A binder for this site on the poxvirus interleukin-18-binding protein has to handle several kinds of chemistry at once. Aromatic and aliphatic side chains offer greasy surface to cover, acidic and basic residues lie among them, and the strands carry backbone groups that can form hydrogen bonds. The problem is to bury the greasy parts without leaving the polar ones short of partners.

Target sequence: MRILFLIAFMYGCVHPYVNADEIKCPNLNIVTSSGEFRCTGCVKFMPNFSYMYWLAKDMRSDEDAKFIEHLGEGIKEDETVSTIDGRIVTLQKVLHVTDTNKFDNYRFTCVLTTIDGVSKKNIWLK

Starting nanobody: EVQLVESGGGVVQPGRSLRLSCAASGFTFSYYIMHWVRQAPGKGLEWIGNIYPGGIKFYNPSLKSLVTISRDDSTNTLYLQMNSLRAEDTAIYYCAKQQLEIPEYTPLLDTLYWGKGTLVTVSS

The two are predicted to dock like this:
């Protein structure tokens, strides 16, 4: 496991500030609209490895967060939409919460996973 | 206690196929993303791929044509099918569970709980 950490660091930081490739992806952003949470993220030049998904946690329970497909009716996750523009891959994934009473005390988390790391952002129903 | 036990390793001739298994216990297997990772002698770790709850899979592009990951949630078992094995496929193969509650911006390999590994030796 110690070799794992060192090697991952070297691969991820060989040239952290490459000249013409200095394009920064902003943190994950969530836009809310009428029972929808639209998560948007981006990654540089990793179209075959980046994936985005939603998790939901019942904050009244000690159970771990669950994938949306394990929560039954009243909530749905769309397919991830990805677009490539030059060196940037933009990912979007929409969460639909149709039963707001059932999920009123839930925390929702958008997760973007790449080989270099995991980004996440939480949101709640208001 | 979380346990991941890999099996099916051993000595195999080049060009053959091999199926590795990972028996999982101590957690609700069907709820978690599972990974395969390998380490060749004297080399760094190489991510092979993963499989989500529900069966969606992602692979290291350099290995995509050679490997298939599957899971059986009824037996809490993760599988790695490897085909057309070559000497460079000699490595310790690790099963790993991805944790869901982790700090933001955590390196992928630091999100994993690791098995002990199983050795595959591809030798003529």
């Amino acid at each position: 496991m110690r070799i794992l950490f060192l090697i991952a660091f070297m691969y991820g930081c060989v040239h952290p500030y490459v000249n013409a490739d200095e394009i920064k992806c902003p943190n994950l952003n969530i836009v809310t609209s009428s029972g929808e949470f639209r998560c948007t993220g981006c990654v540089k030049f990793m179209p075959n490895f980046s994936y985005m998904y939603w998790l939901a946690k019942d904050m009244r329970s000690d159970e771990d967060a669950k994938f949306i497909e394990h929560l039954g009716e009243g909530i749905k996750e769309d397919e991830t939409v990805s677009t490539i523009d030059g060196r940037i891959v933009t990912l979007q994934k929409v969460l639909h919460v149709t039963d707001t009473n059932k999920f009123d005390n839930y925390r929702f988390t958008c997760v973007l996973t790449t080989i270099d790391g995991v980004s996440k952002k939480n949101i709640w129903l208001k | 206690e979380v346990q991941l036990v890999e099996s099916g390793g051993g000595v195999v001739q080049p060009g053959r196929s091999l199926r590795l298994s990972c028996a999982a216990s101590g957690f609700t297997f069907s709820y978690y993303i599972m990974h395969w990772v390998r380490q060749a002698p004297g080399k760094g770790l190489e991510w092979i791929g993963n499989i989500y709850p529900g069966g969606i899979k992602f692979y290291n592009p350099s290995l995509k044509s050679l490997v298939t990951i599957s899971r059986d949630d009824s037996t809490n078992t993760l599988y790695l099918q490897m085909n057309s094995l070559r000497a460079e496929d000699t490595a310790i193969y690790y099963c790993a569970k991805q944790q869901l509650e982790i700090p933001e911006y955590t390196p992928l390999l630091d999100t994993l709980y690791w098995g002990k590994g199983t050795l595959v030796t591809v030798s003529s």

Every structure here is computed, and every verdict on binding comes from a prediction rather than a measurement. Residues are numbered sequentially along each chain, not by an antibody scheme. Each variant is built on, and compared with, the best design so far, called the baseline.

## Histidine at 31

Y31H, in CDR1, makes the modelled interaction much stronger and becomes the baseline. Both rings rest against target His70, so the smaller one may simply fit better. Contacts shift elsewhere too: binder Ile56 and Phe58 reach target Tyr51 and Asn48 respectively, while binder Asn50 and Tyr105 lose hydrogen bonds. None of this clearly explains so large a gain.

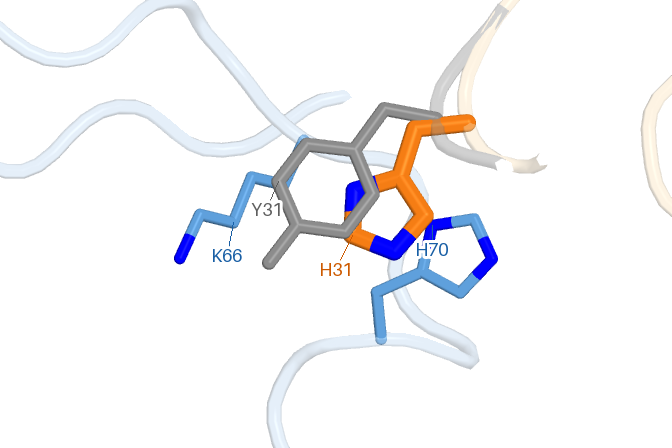
Y31H beside target Lys66 and His70, with the old side chain gray, the new one orange and target residues blue. Throughout, dashed lines are the polar contacts of just the one model drawn; the text goes by what most predictions agree on, which may be fewer bonds.

## Arginine at 31

With H31R, the modelled interaction gets much weaker. Arginine leaves target His70 and forms a salt bridge with target Glu63, but also brings its positive charge near target Lys66. The bridge apparently cannot pay for that repulsion and the lost ring contact, so His31 stays.

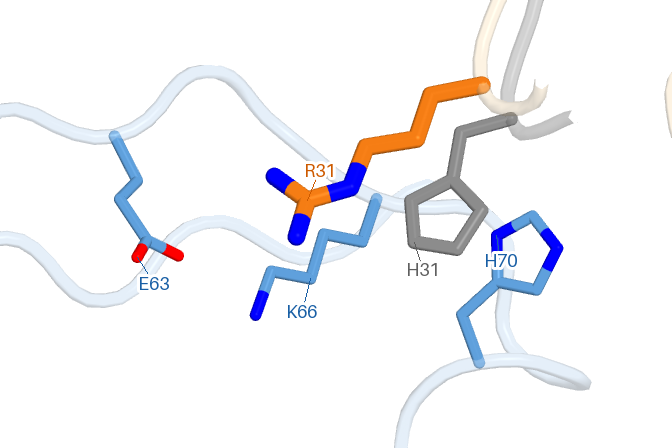
H31R among target Glu63, Lys66 and His70.

## Histidine at 101

The CDR3 swap E101H sharply weakens the modelled interaction. Binder Glu101 forms a salt bridge with target Arg107, despite sitting near the like charge of target Asp64. With histidine, the nanobody cannot be placed reliably, which suggests that the bridge outweighs the repulsion.

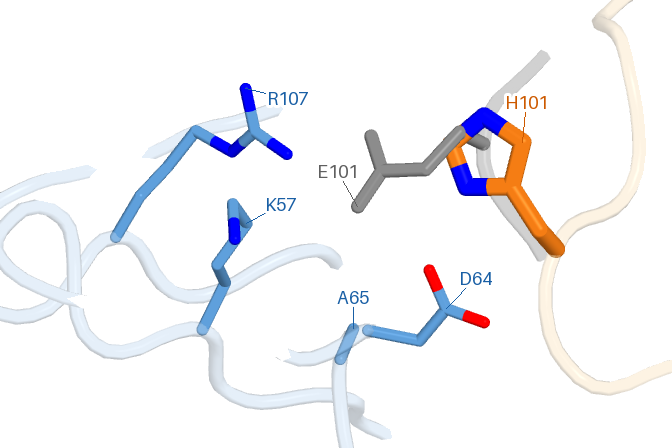
E101H with target Lys57, Asp64 and Arg107.

## Positions 33 and 103

I33F/P103Q, spanning CDR1 and CDR3, also leaves the modelled interaction far weaker. In the baseline, Ile33 lies against target Tyr53 and Phe67, while Pro103 only grazes target Lys120. The variant has no dependable pose. Phenylalanine may crowd the aromatic patch, or losing proline may loosen CDR3, but the two effects cannot be separated.

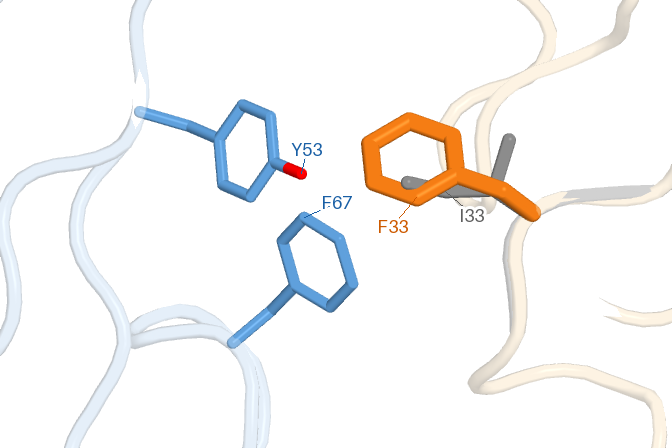
I33F overlaid on the baseline pose, near target Tyr53 and Phe67.

## Glutamine at 104

E104Q turns a CDR3 acid into an amide, and the modelled interaction becomes much weaker. A backbone-to-backbone hydrogen bond with target Lys120 gives way to one from the glutamine side chain, which also touches target Ser119. Binder Ile102 stops packing against Lys120, although binder Tyr105 gains a backbone bond to target Val118. Altered pairing along this target strand is a plausible cause.

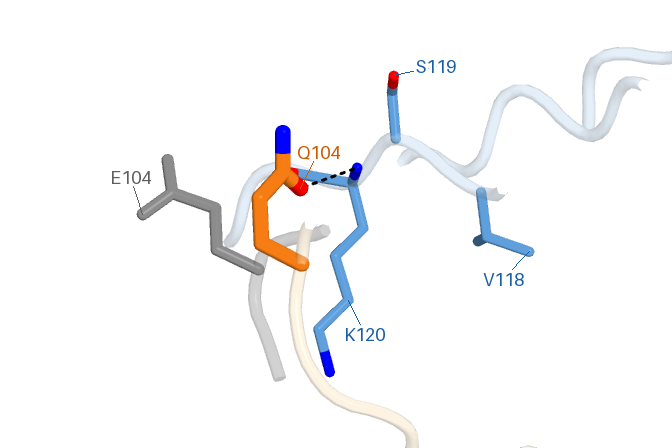
E104Q alongside target Val118, Ser119 and Lys120.

## Phenylalanine at 52

Removing a CDR2 hydroxyl with Y52F weakens the modelled interaction. The ring still meets target Tyr51, Tyr53 and Phe67. Around it, binder Asn50 and Gln98 gain hydrogen bonds, but binder Ile56, Phe58 and Leu100 each lose a packing contact. The cost seems indirect, and extra hydrogen bonds do not cover it.

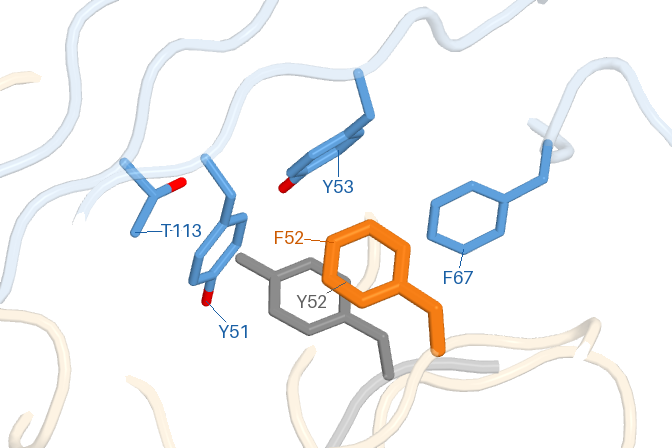
Y52F with target Tyr51, Tyr53, Phe67 and Thr113.

## Positions 52 and 53

Y52P/P53I shifts the CDR2 proline back one place and gives a far weaker modelled interaction. Ile53 keeps the old contacts with target Phe67 and His70 and adds Glu69. Pro52, however, reaches only target Tyr51, where tyrosine spanned the aromatic cluster. Losing that ring probably hurts, though moving a proline may also reshape the loop.

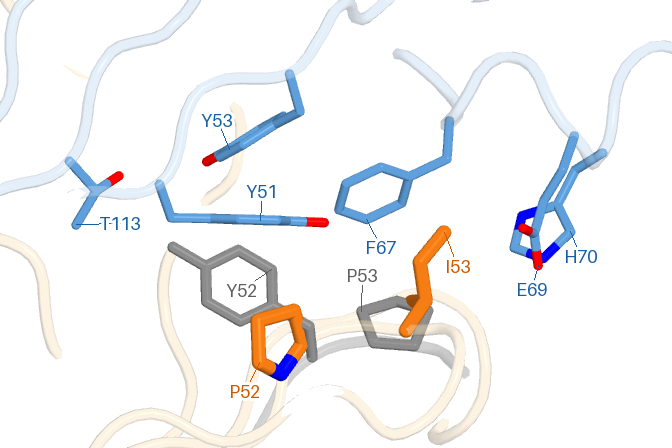
Y52P/P53I facing target Tyr51, Tyr53, Phe67, Glu69 and His70.

## Positions 54 and 58

Under G54R/F58L, both in CDR2, the modelled interaction gets weaker. Arg54 forms a salt bridge with target Glu69, which glycine hardly reached. Leu58 holds on to target Phe49 but loses Asn48 and Tyr51. Salt bridges often earn little where water competes for the charges, so this one may not offset the lost packing.

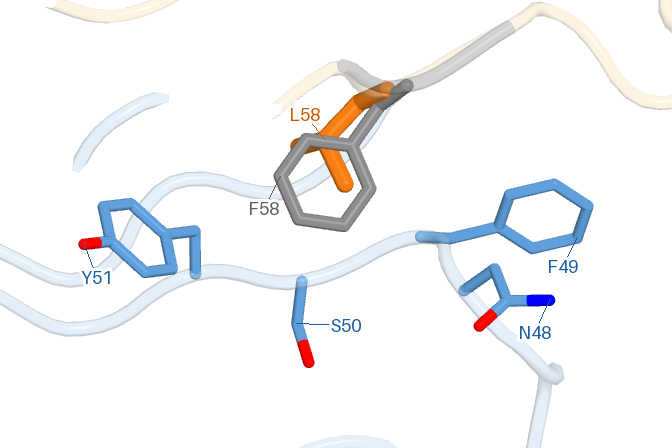
F58L beside target Asn48, Phe49 and Tyr51.

## Methionine at 107

P107M, in CDR3, greatly weakens the modelled interaction. The proline only brushes target Asp116 and Gly117, yet with methionine no trustworthy pose emerges. Direct contacts do not explain this. Proline restricts the backbone, so it may hold the loop in a shape its neighbours need.

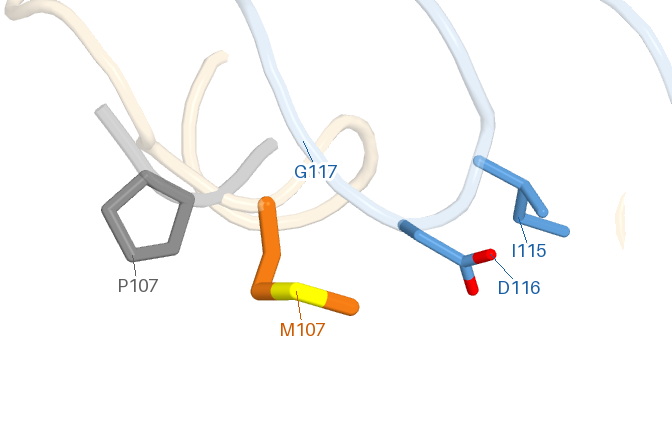
P107M near target Ile115, Asp116 and Gly117.

## Positions 33 and 106

I33P/T106V strengthens the modelled interaction, and both swaps join His31 in the baseline. In CDR1, Pro33 keeps contact with target Phe67 but lets go of target Tyr53, which now hydrogen bonds to binder Gln98. In CDR3, Val106 preserves threonine's branched shape and its backbone bond to target Val118. A stiffer CDR1 or a greasier residue at 106 could help, but neither swap is tested alone.

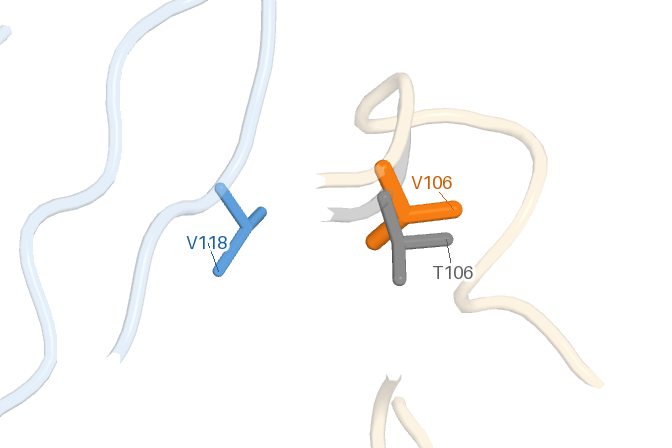
T106V next to target Val118.

## Positions 50 and 58

The CDR2 pair N50D/F58M makes the modelled interaction weaker. Asn50 skims target Phe49, whereas Asp50 finds no lasting partner. Met58 covers target Phe49 and Tyr51, as the ring did, and adds Ser50. An unpaired charge near greasy surface could be responsible, as could trading a rigid ring for a flexible chain.

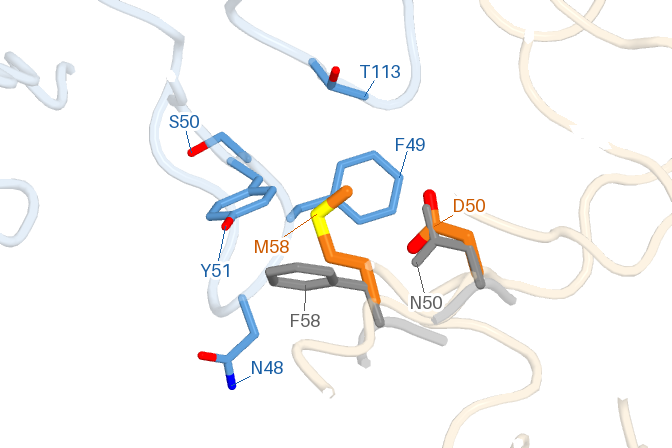
N50D/F58M with target Phe49, Ser50 and Tyr51.

## Asparagine at 99

Q99N leaves the modelled interaction essentially unchanged. Neither amide at this CDR3 position keeps in touch with the target, so shortening it has little to disturb. The baseline retains Gln99.

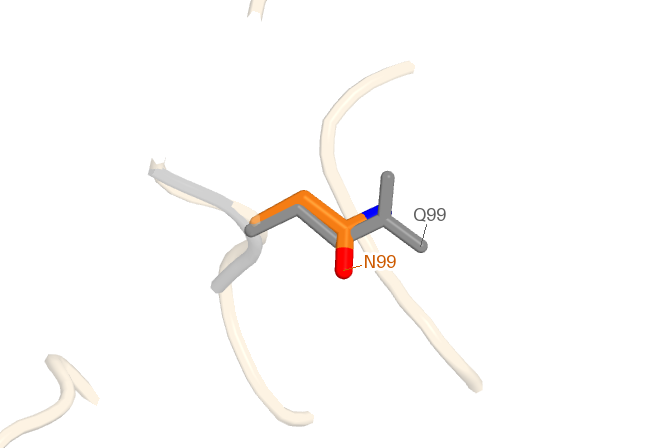
Q99N, with no target residue near enough to draw.

## Asparagine at 105

After Y105N, in CDR3, the modelled interaction holds about level. Tyrosine lies across target Gly117, Val118 and Ser119, while asparagine makes a backbone-to-backbone bond with Val118 instead. The ring looks dispensable, but without a gain the swap is not kept.

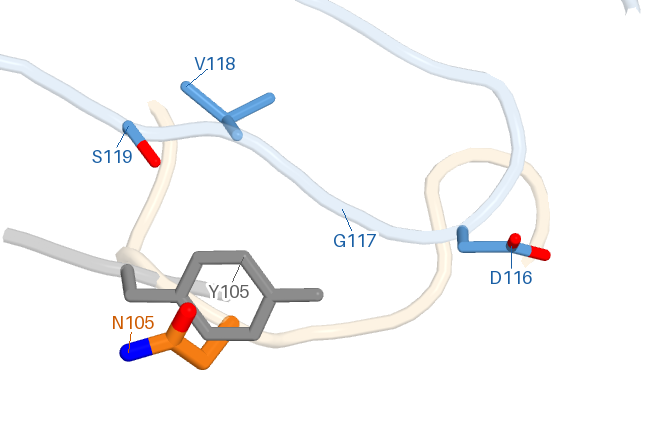
Y105N along target Gly117, Val118 and Ser119.

## Positions 101 and 107

E101M/P107L produces a much weaker modelled interaction, with no reliable pose. It removes both the acid that pairs with target Arg107 and the proline beside target Asp116 and Gly117. Single swaps at each position have already proved costly, so either could account for this.

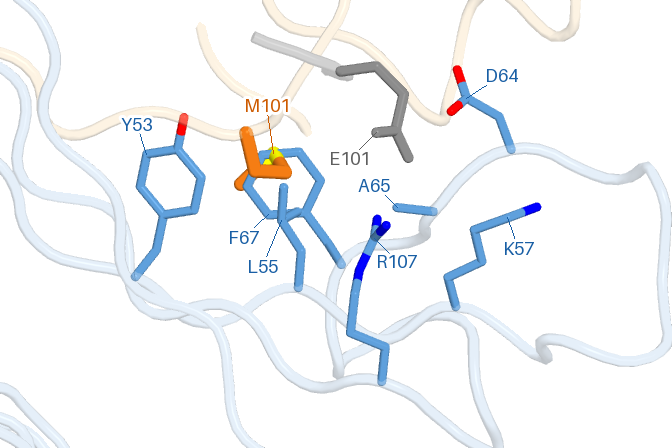
E101M overlaid on the baseline pose, near target Leu55, Asp64 and Arg107.

## Positions 32 and 108

With Y32F/L108F, the modelled interaction weakens steeply. In CDR1, Phe32 still touches target Asp64 but lacks the hydroxyl that hydrogen bonded to it. In CDR3, Phe108 meets target Phe49 and Thr113 in place of leucine's partner, Ile115. The lost bond, the displaced packing or both may matter.

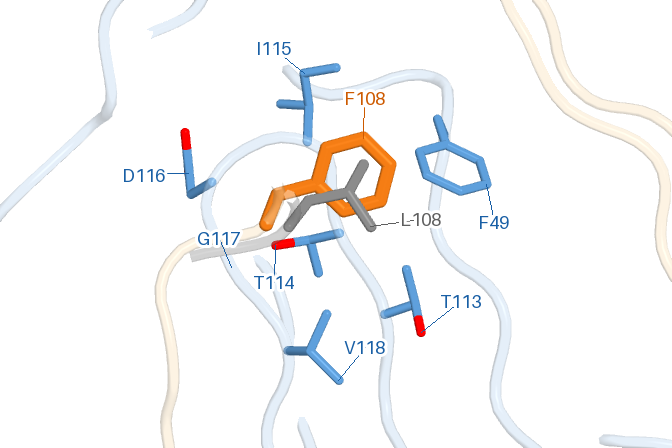
L108F with target Phe49, Thr113 and Ile115, the old binder overlaid on the new pose.

## Positions 31 and 101

H31L/E101K makes the modelled interaction far weaker and leaves the pose uncertain. Leucine removes the ring that rested on target His70, and lysine puts a positive charge where an acid paired with target Arg107. Charge reversal is a likely culprit, although Leu31 may contribute.

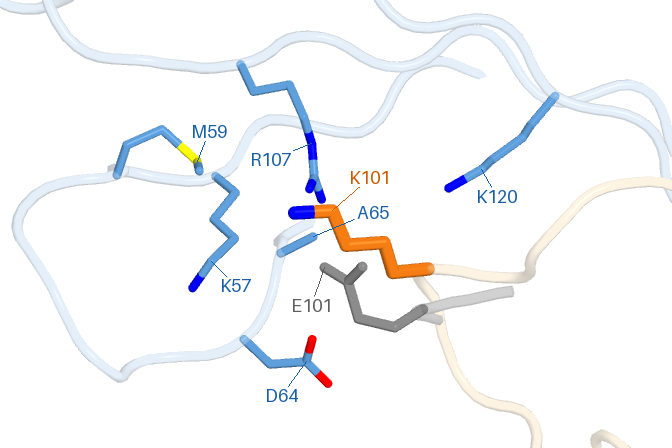
E101K overlaid on the baseline pose, among target Lys57, Asp64, Arg107 and Lys120.

## Positions 30 and 33

Changing CDR1 by S30H/P33D weakens the modelled interaction by a wide margin. Ser30 has only a glancing contact with target His70, while Pro33 sits on target Phe67. There is no dependable new pose to inspect, but an aspartate against that ring would plausibly shed water without finding a partner. His30 cannot be ruled out.

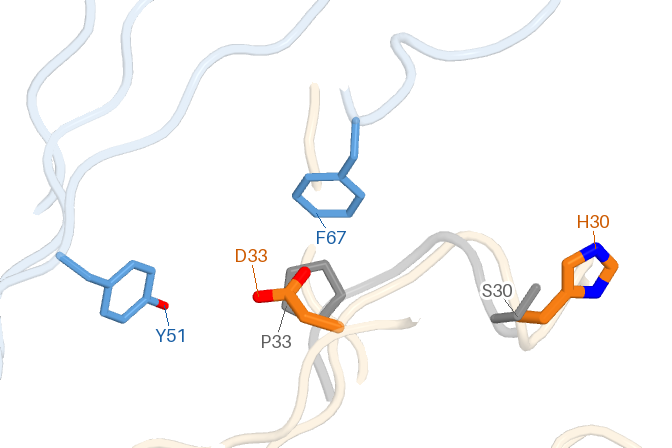
S30H/P33D with target Tyr51 and Phe67.

## Positions 50 and 105

N50L/Y105I makes no clear difference to the modelled interaction and is not kept. In CDR2, Leu50 settles more fully against target Phe49, while in CDR3, Ile105 only skims target Asn27, Val118 and Ser119. Both positions may be tolerant, or a gain and a loss may cancel.

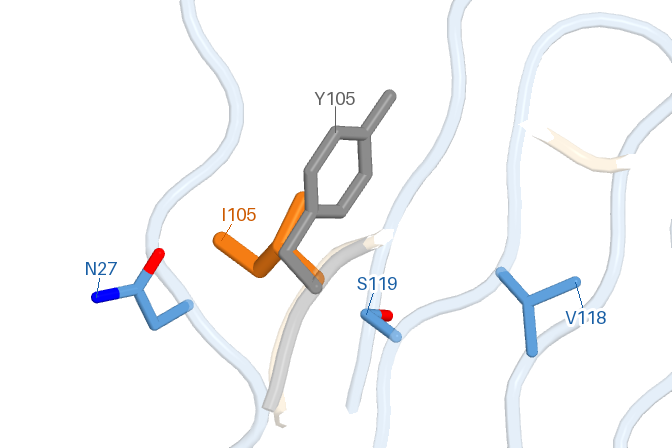
Y105I with target Asn27, Val118 and Ser119, the old binder overlaid on the new pose.

## What the predictions favor

The best design is Y31H/I33P/T106V, whose modelled interaction is much stronger than that of the starting nanobody.

Final sequence: EVQLVESGGGVVQPGRSLRLSCAASGFTFSHYPMHWVRQAPGKGLEWIGNIYPGGIKFYNPSLKSLVTISRDDSTNTLYLQMNSLRAEDTAIYYCAKQQLEIPEYVPLLDTLYWGKGTLVTVSS

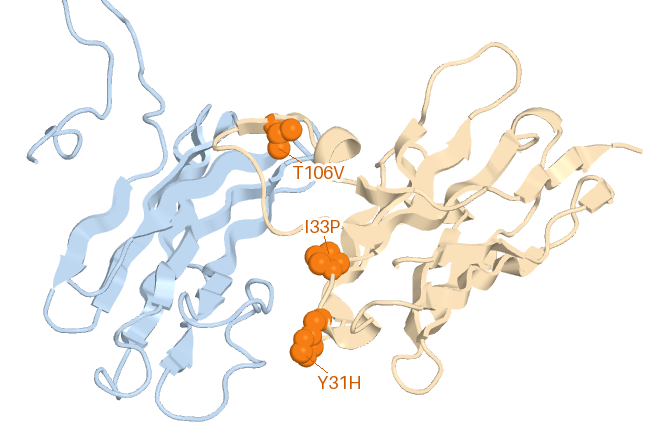
The final complex, with the target pale blue, the binder pale orange and side chains that differ from the start as orange spheres.

The predictions favor broad coverage of the target's aromatic patch of Phe49, Tyr51, Tyr53 and Phe67. The binder supplies it with rings at Trp47, Tyr52 and Phe58, supported by compact, nonpolar Pro33 and Pro53. Against target His70, histidine at binder position 31 does better than tyrosine or arginine, the only gain traceable to a single swap.

In CDR3, they favor an acid at 101 facing target Arg107, and backbone hydrogen bonds from Ile102, Glu104 and Val106 to the target strand carrying Val118 and Lys120. Binder Glu104 and Pro107 are worth keeping despite their modest side-chain contacts. Binder Tyr32, bonded to target Asp64, and Leu108, against target Ile115, also look useful, though they are tested only together. Binder positions 99 and 105 appear more forgiving.

The predictions argue against removing or reversing the binder's charge at 101, giving up its CDR2 rings, or placing acids beside the aromatic patch. They also discourage trading established packing for a new salt bridge or hydrogen bond on the assumption that the polar contact will pay for it.